# Designing a minibinder for a MerR-type helix-turn-helix protein

The target was an HTH merR-type domain-containing protein from Chloroflexota.

Target sequence: MKIQDVAARTKLSIHTLRYYEGLGLIVPVARAGNGHRIYSEYDVERIVFVSRLRAMGMPITTIQRYMQLAQQGDATVTERLQILERHEVVVMQHLQEFQNHLALIRRKIAHYRELFHANLMAEDDVEEPTAPIGTVET

Starting binder sequence: SIVARLRARVAELKAKQAVVEDPMEPVAEDSQKVLRAYEKALKAKKTKDKEAEIASLANQLDENFDVLMALQKILMPYQDKIDEIEDEISELLN

The predicted pose of the binder on its target:
């Protein structure tokens, strides 16, 4: 398929696809007799995978190494597994951080929902909320 | 005519798209220079200064990549709209 088809499939600009190739994040792409780049389904899968690895926060140099190893086939499976296992730890740490953030904001929401219900039940009550935002529960 | 107005709109969108694309080229060129420097540093004798250089170059690659992806996110609406209008022109001419 041509670079325009890959751009549509991957939702990446043609400039970004050339950038990926220039950084060695994808295997050198075959060229037609007219010099145009020809992409396979395998190339599309690798391009999508590179984008996903970066979205997970994997360093570009680590992605480059991974893709170089993948190009060598099954002989490098152990090293590629180790790269992924090391990054899994990083992703799990980020997941835990976001879970902690979610728990915090849920406690804040519950607190303000309780104050809202208390204000509805007490029409004459004009007291301000008793708990400042960002206190002990953080 | 309708087609003429649509073609003028495509030209306008392409001009706006080019403004976003212009900074992408220098970022991509710098990334290749940084990558070459990174590869040279990996081959050099390992010292604390060289390890710091390697880490700095790797971070520069990450930053450049993220800048380029941010520019791409700005581009996508222009490209999507251009494609939509060009399809409409094709429908009108068939």
């Amino acid at each position: 398929m041509k670079i325009q088809d890959v751009a549509a499939r991957t939702k990446l600009s043609i400039h970004t696809l050339r950038y990926y190739e220039g950084l060695g994040l994808i295997v050198p792409v075959a060229r037609a007799g007219n010099g145009h780049r020809i992409y396979s389904e395998y190339d599309v899968e690798r391009i999508v995978f590179v984008s996903r690895l970066r979205a997970m926060g994997m360093p570009i140099t680590t992605i480059q190494r991974y893709m170089q190893l993948a190009q060598q086939g099954d002989a490098t499976v152990t090293e590629r597994l180790q790269i992924l296992e090391r990054h899994e730890v990083v992703v799990m740490q980020h997941l835990q951080e976001f879970q902690n953030h979610l728990a915090l904001i849920r406690r804040k929401i519950a607190h303000y929902r309780e104050l809202f219900h208390a204000n509805l039940m007490a029409e004459d009550d004009v007291e301000e909320p008793t708990a400042p935002i960002g206190t002990v529960e953080t | 005519s309708i087609v003429a107005r649509l073609r003028a709109r495509v030209a306008e969108l392409k001009a706006k798209q080019a403004v976003v694309e212009d900074p992408m080229e220098p970022v991509a060129e710098d990334s290749q220079k940084v990558l070459r420097a990174y590869e040279k540093a990996l081959k050099a004798k390992k010292t604390k200064d060289k390890e710091a250089e390697i880490a700095s170059l790797a971070n520069q690659l990450d930053e450049n990549f993220d800048v380029l992806m941010a520019l791409q996110k700005i581009l996508m609406p222009y490209q999507d709209k251009i494609d939509e209008i060009e399809d409409e022109i094709s429908e009108l001419l068939n």

All structures and binding effects here were predicted by computer, and none was measured.

## Along the binder's two contact helices

The first variant combined Glu25Leu and Leu61Ile. The binder's Glu25 had only grazed target His15, and its Leu61 lay lightly against target Leu23, Ile60 and Thr61. Predicted binding was sharply reduced. The model could no longer place the binder with confidence, a result that such faint contacts did not explain.

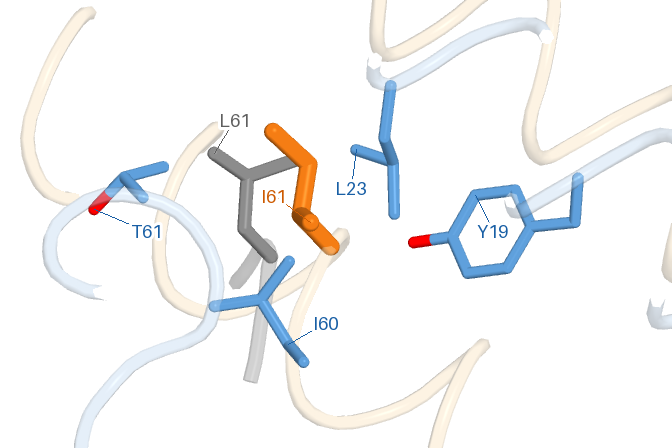
Leu61Ile, with the old side chain in gray, the new one in orange, and target Tyr19, Leu23, Ile60 and Thr61 in blue. The close-ups each come from a single predicted structure, whose polar contacts are dashed; the text goes by what most predictions agree on, which may be fewer bonds.

Ser31Arg and Glu39Gln came next, again on the starting design. Ser31 had nestled against target Tyr19 and hydrogen-bonded to it, while Glu39 just reached target Gln64. The predicted effect was strongly negative, and no reliable complex emerged. Arginine may have been too long for the space beside Tyr19, though neither swap was tested alone.

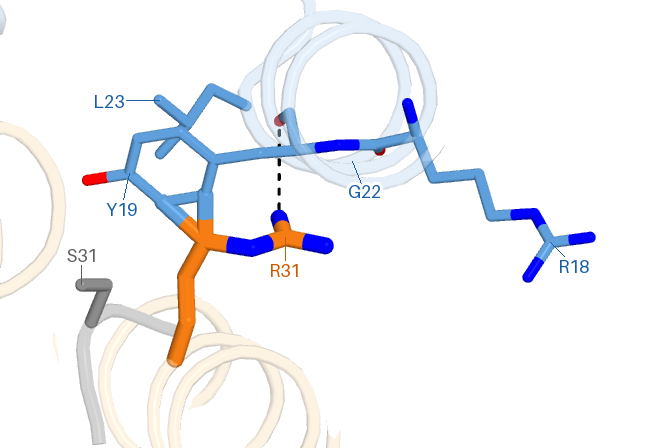
Ser31Arg beside target Arg18, Tyr19, Gly22 and Leu23.

Met69Leu changed a side chain that rested on target Thr16. The modelled interface deteriorated badly. Leucine found no lasting partner, and the binder's neighbouring Leu68 also lost touch with Thr16. The shorter, branched side chain probably lacked methionine's reach.

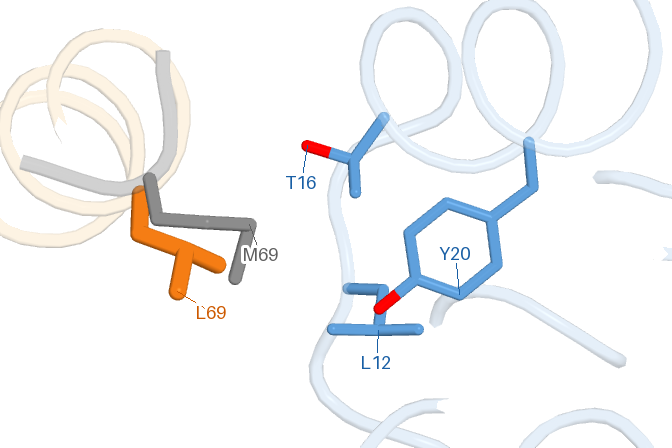
Met69Leu with target Leu12, Thr16 and Tyr20.

Further along the second helix, Met76Lys replaced a methionine lying against target Lys11. This variant was less likely to bind, by the model. Lys76 made no stable contact, and binder Leu68 again left target Thr16. Repulsion between the two positively charged lysines was a plausible cause.

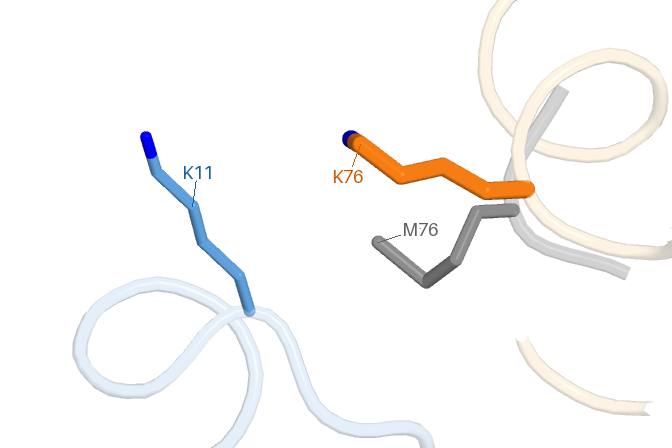
Met76Lys next to target Lys11.

## Around the target's Tyr19, Leu23 and Arg54

Tyr38Phe was paired with Phe65His. Tyr38 had leaned on target Thr61. Phe65 sat among target Tyr19, Tyr20, Leu25, Arg54 and Ile60, with its backbone hydrogen-bonded to Tyr19. Predicted binding was reduced. Phe38 kept the Thr61 contact, but His65, while still bonded to Tyr19, no longer reached Leu25. Binder Ser31 also lost its hydrogen bond, although new contacts formed with target Gln64. A smaller, more polar ring probably suited this largely hydrophobic pocket less well.

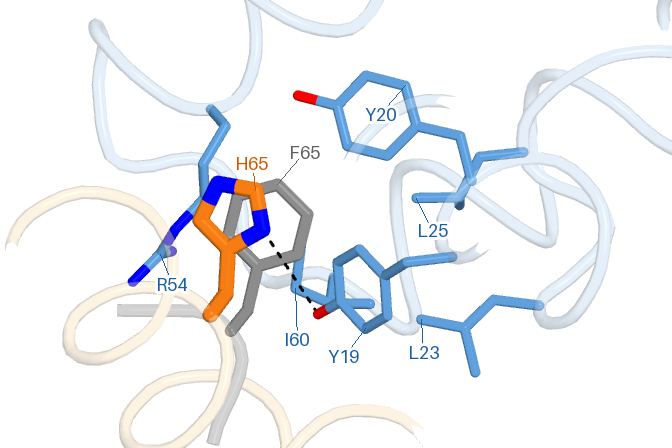
Phe65His among target Tyr19, Tyr20, Leu23, Leu25, Arg54 and Ile60.

On the first helix, Gln32Arg and Leu35Asn altered a glutamine that skimmed target Gly22 and a leucine that touched target Leu23. Predicted binding was essentially unchanged, so neither swap was kept. Asn35 held on to Leu23 and added a hydrogen bond to target Gln64, while Arg32 had no regular partner. Losing binder Phe65's backbone bond and Leu68's contact with target Thr16 may have offset any gain.

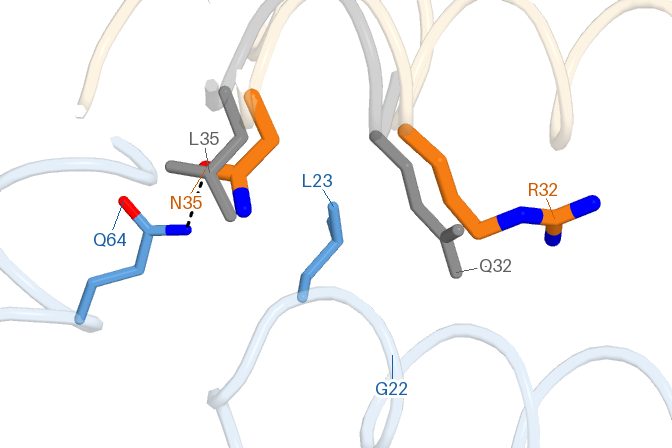
Leu35Asn and Gln32Arg with target Gly22, Leu23 and Gln64.

Another variant carried Met24Thr and Asp62Val. Met24 had rested on target His15. Asp62 lay against target Arg54 and Pro59, forming a salt bridge with the arginine and a hydrogen bond to the backbone of target Ile60. The result was far inferior by the score, with no dependable binding position. Valine can make neither polar interaction, which made it the likelier culprit of the two.

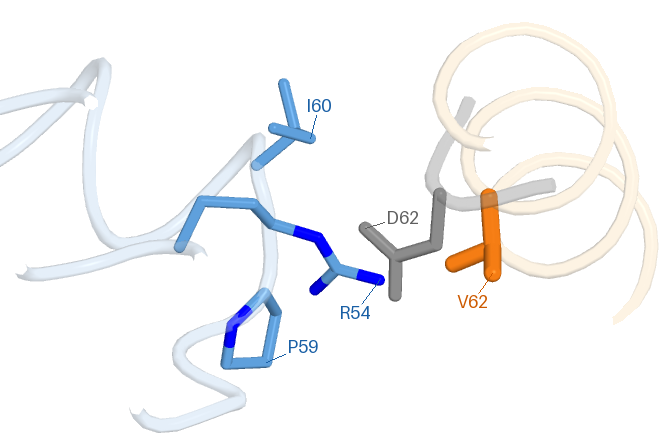
Asp62Val laid onto the earlier design's pose, with target Arg54, Pro59 and Ile60.

Leu35Glu and Phe65Tyr revisited the contact with target Leu23 and the pocket beside it. The model judged this variant much less likely to bind. Glu35 still touched Leu23, and Tyr65 hydrogen-bonded to target Tyr20 but lost target Leu25. Binder Ala28 and Leu68 also shed contacts. Burying a hydroxyl may have cost more than the new bond repaid, though the added charge could also have hurt.

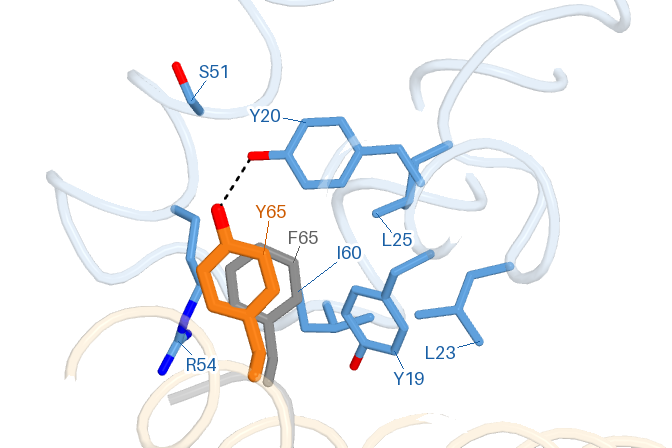
Phe65Tyr among target Tyr19, Tyr20, Leu25, Arg54 and Ile60.

Tyr38His and Leu75Asn changed the ring on target Thr61 and a leucine that brushed target Ser13. The predicted effect was roughly neutral, and the pair was set aside. His38 preserved the Thr61 contact, suggesting that this spot accepted different rings, while Asn75 made no lasting contact.

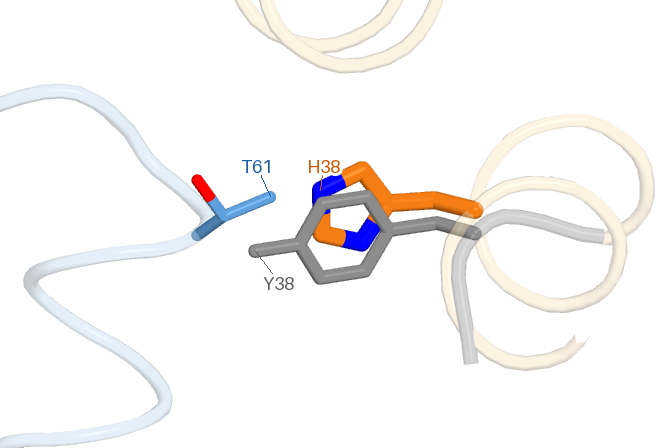
Tyr38His beside target Thr61.

Phe65Ile, on its own, replaced the ring lodged among target Tyr19, Tyr20, Leu25, Arg54 and Ile60. Predicted binding was greatly reduced, and the binder's placement became uncertain. Hydrophobicity alone was apparently not enough, since branched isoleucine cannot offer phenylalanine's broad, flat face. The starting sequence remained the best design so far.

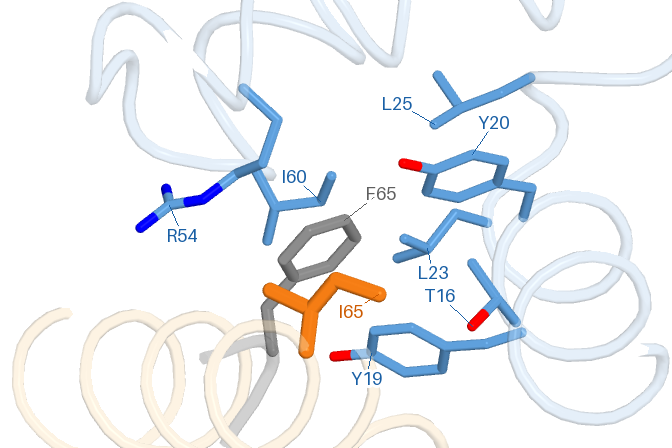
Phe65Ile with target Tyr19, Tyr20, Leu25, Arg54 and Ile60.

Pro23Lys was then combined with Leu35Asn. The binder's Pro23 had no consistent contact with the target, whereas Leu35 met target Leu23. Predicted binding improved, and both swaps were carried forward. Asn35 again touched Leu23 and hydrogen-bonded to target Gln64, and Lys23 stayed unengaged. Binder Phe65 lost its backbone bond, and Ala28 and Leu68 lost some packing. Because Asn35 had brought no gain alongside Arg32, replacing a helix-disrupting proline may have mattered, but the contacts did not settle the question.

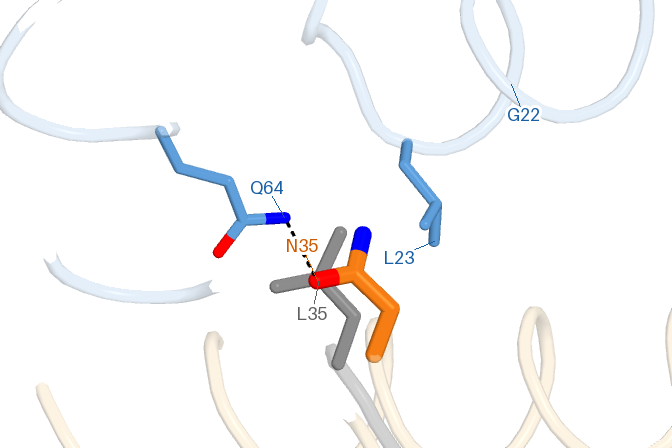
Leu35Asn near target Gly22, Leu23 and Gln64.

On this new background, Phe65Met and Met69Tyr changed the pocket ring and the methionine on target Thr16. The modelled interface deteriorated. Met65 kept most pocket contacts but missed target Leu25. Tyr69 touched target Thr16 and Arg54 and hydrogen-bonded to Tyr20, while binder Gln72 lost its bond to the backbone of target Lys11. A new ring at position 69 seemingly could not make up for the one removed from 65.

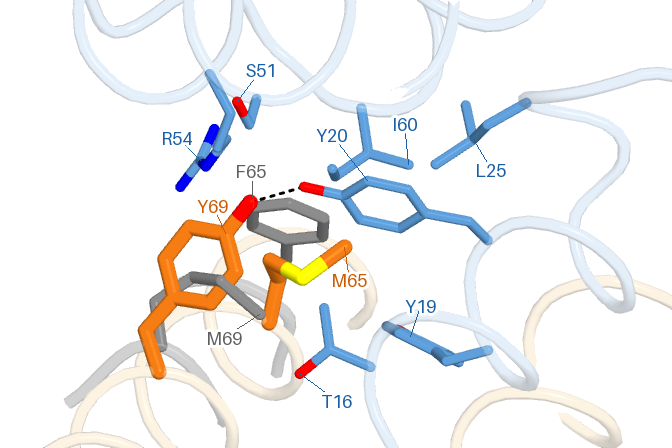
Phe65Met and Met69Tyr with target Thr16, Tyr19, Tyr20, Leu25, Arg54 and Ile60.

## The flanks at the target's Ser13 and Ile60

Leu61Glu and Leu75Glu put acids in place of one leucine resting on target Ile60 and another grazing target Ser13. The predicted effect was negative. Glu61 kept Ile60 and hydrogen-bonded to target Gln64, and Glu75 bonded to Ser13. However, binder Phe65 parted from target Leu25, and binder Met76 from target Lys11. The new bonds perhaps failed to repay the cost of drawing charged groups out of water.

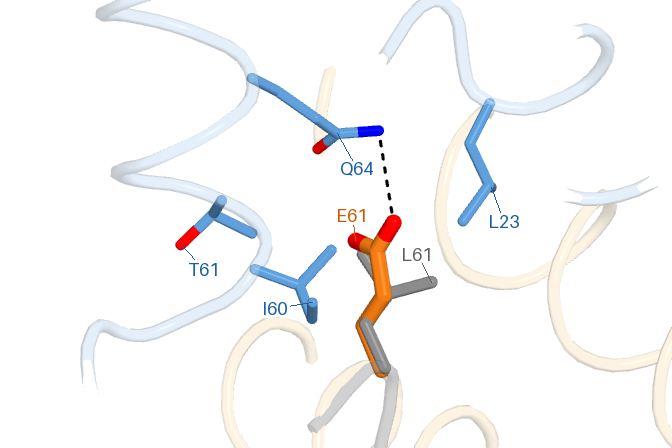
Leu61Glu among target Leu23, Ile60, Thr61 and Gln64.

Glu25Leu and Leu75Lys altered residues with only glancing contacts, to target His15 and Ser13 respectively. The variant was about level with the best design so far by the score, and was not adopted. The new leucine had no stable partner. Lys75 hydrogen-bonded to Ser13, but binder Gln72 lost its bond to target Lys11. Tolerance of Glu25Leu here cast suspicion on Leu61Ile in the first variant, although the backgrounds differed.

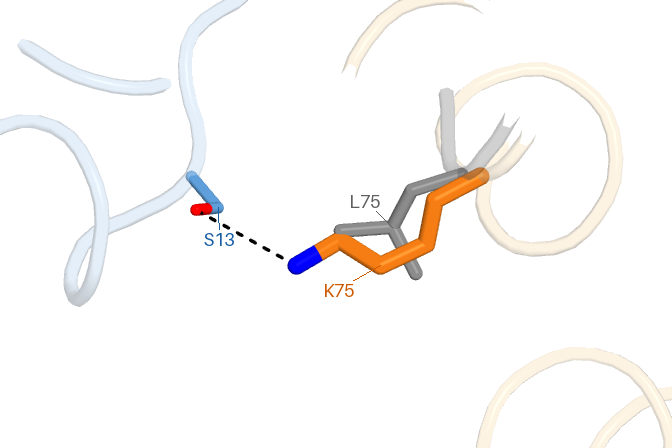
Leu75Lys next to target Ser13.

Gln32Met came with Asp62Tyr. Gln32 had skimmed target Tyr19, Gly22 and Leu23, while Asp62 held its salt bridge to target Arg54 and its bond to the Ile60 backbone. Predicted binding dropped steeply, leaving no trustworthy arrangement of the two proteins. Both variants lacking Asp62 had now behaved this way, which pointed to a need for the small acid, even though each carried a second swap.

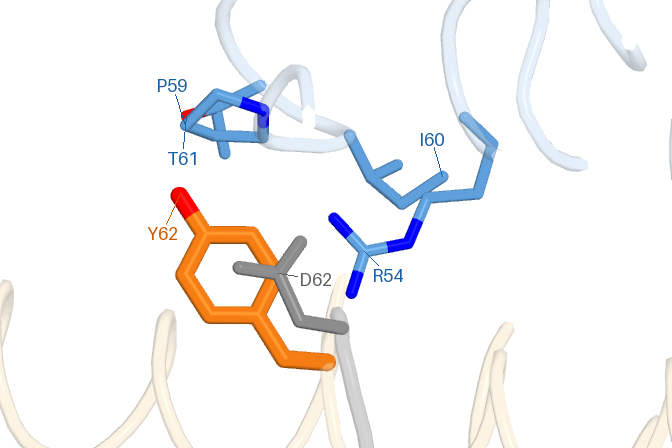
Asp62Tyr laid onto the earlier design's pose, with target Arg54, Pro59, Ile60 and Thr61.

## Beside the target's His15 and Thr16

Met24Ser shortened a side chain that by now only brushed target Ser13, His15 and Thr16. By the model, the variant was about as likely to bind as before, so methionine stayed. Ser24 still grazed His15, binder Gln72 gained contact with Thr16, and binder Met76 lost target Lys11. Bulk at position 24 seemed to contribute little.

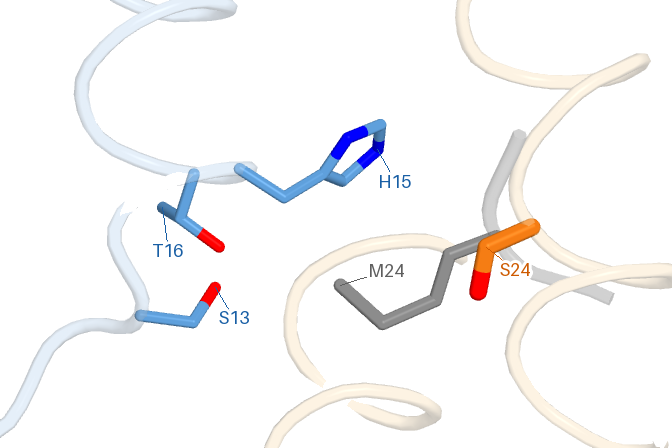
Met24Ser with target Ser13, His15 and Thr16.

Ala28Ser added a hydroxyl to a residue in light contact with target His15 and Tyr19. The modelled interface improved, making this the best design so far. Ser28 hydrogen-bonded to His15 and settled against Tyr19, while binder Met24 and Gln72 gained packing against target His15 and Thr16 respectively. Serine probably supplied a polar partner while remaining small enough to fit.

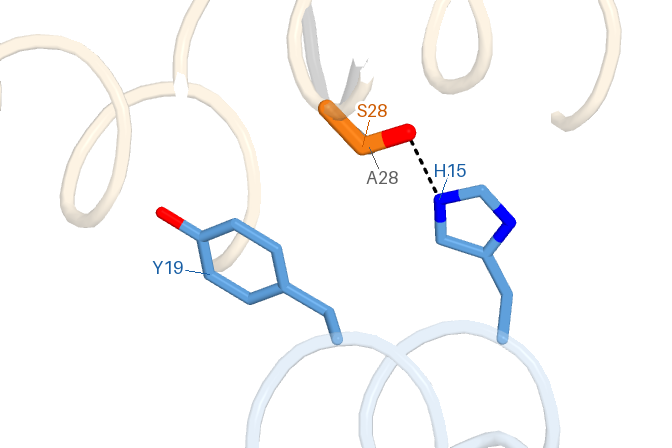
Ala28Ser beside target His15 and Tyr19.

With Ser28 in place, Leu68Tyr and Ile85Leu were tried. Leu68 had lain against target Tyr19, and Ile85 had no regular target contact. The predicted effect was positive, and both were kept. Tyr68 covered target Thr16 and Tyr19 and hydrogen-bonded to the backbone of His15 and Thr16. Binder Met69 gained target Tyr20, although Met24's packing and Ser28's bond with target His15 were lost. Leu85 stayed out of contact, so the larger ring was the likelier contributor, but it was not tested alone.

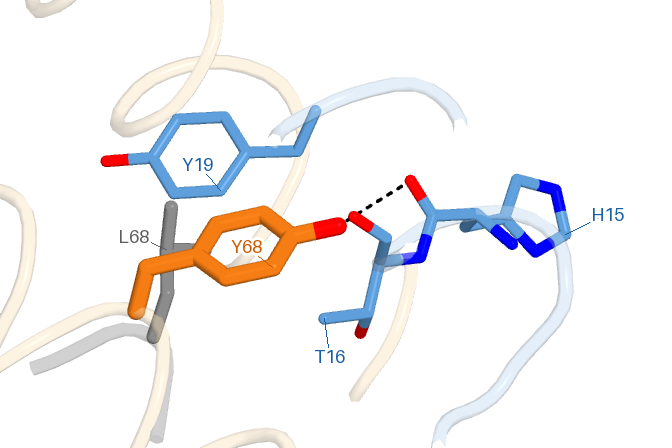
Leu68Tyr with target His15, Thr16 and Tyr19.

Asn35Leu and Tyr68Phe removed the groups that hydrogen-bonded to target Gln64 and to the backbone of target His15 and Thr16. Predicted binding was about the same, so Asn35 and Tyr68 remained. Leu35 touched target Leu23, and Phe68 lay across target His15, Thr16 and Tyr19. Binder Glu21 picked up a bond to His15 and Phe65 reached target Leu23, while Met69 lost target Tyr20. Either the removed bonds mattered little or the new contacts compensated.

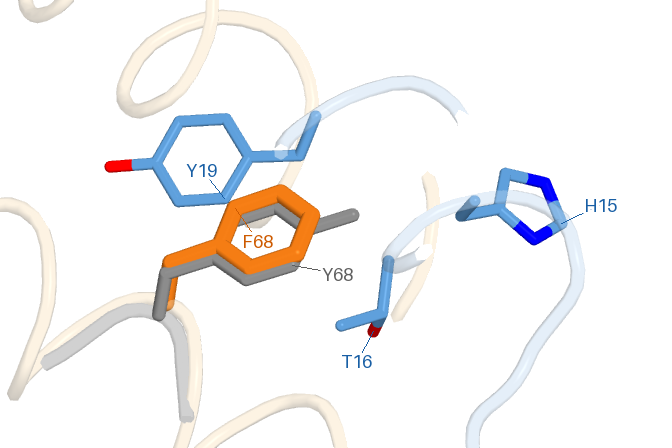
Tyr68Phe beside target His15, Thr16 and Tyr19.

## The whole interface

The best design overall carried Pro23Lys, Ala28Ser, Leu35Asn, Leu68Tyr and Ile85Leu. It was far superior to the start by the score, and its interface was predicted with confidence.

Final binder sequence: SIVARLRARVAELKAKQAVVEDKMEPVSEDSQKVNRAYEKALKAKKTKDKEAEIASLANQLDENFDVYMALQKILMPYQDKIDELEDEISELLN

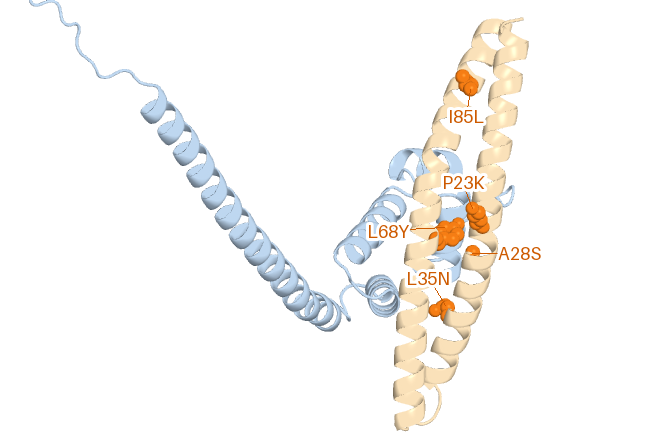
The final complex, with the target in pale blue, the binder in pale orange, and side chains that differ from the start as orange spheres.

The predictions favored a binder anchored by its second helix. Phe65 filled the pocket formed by target Tyr19, Tyr20, Leu25, Arg54 and Ile60, and every variant that replaced it fared worse. Beside it, a short acid at position 62 paired with target Arg54 and the Ile60 backbone. Binder Asp66, which was never varied, also formed a salt bridge with that arginine.

Around this core, the model favored an aromatic ring at binder position 68 over target Thr16 and Tyr19, and long, flexible methionines at 69 and 76. On the first helix, small serines at 28 and 31 suited the space beside target Tyr19. Binder positions 24, 35, 38 and 75 each tolerated some change.

The predictions argued against leucine at binder position 69 and a positive charge facing target Lys11. Less certainly, because the evidence came from paired swaps, they also argued against bulk at 31 and replacing the binder's Leu61 or Asp62. An extra hydrogen bond was no guarantee of better predicted binding, especially when packing in the central pocket was lost along the way.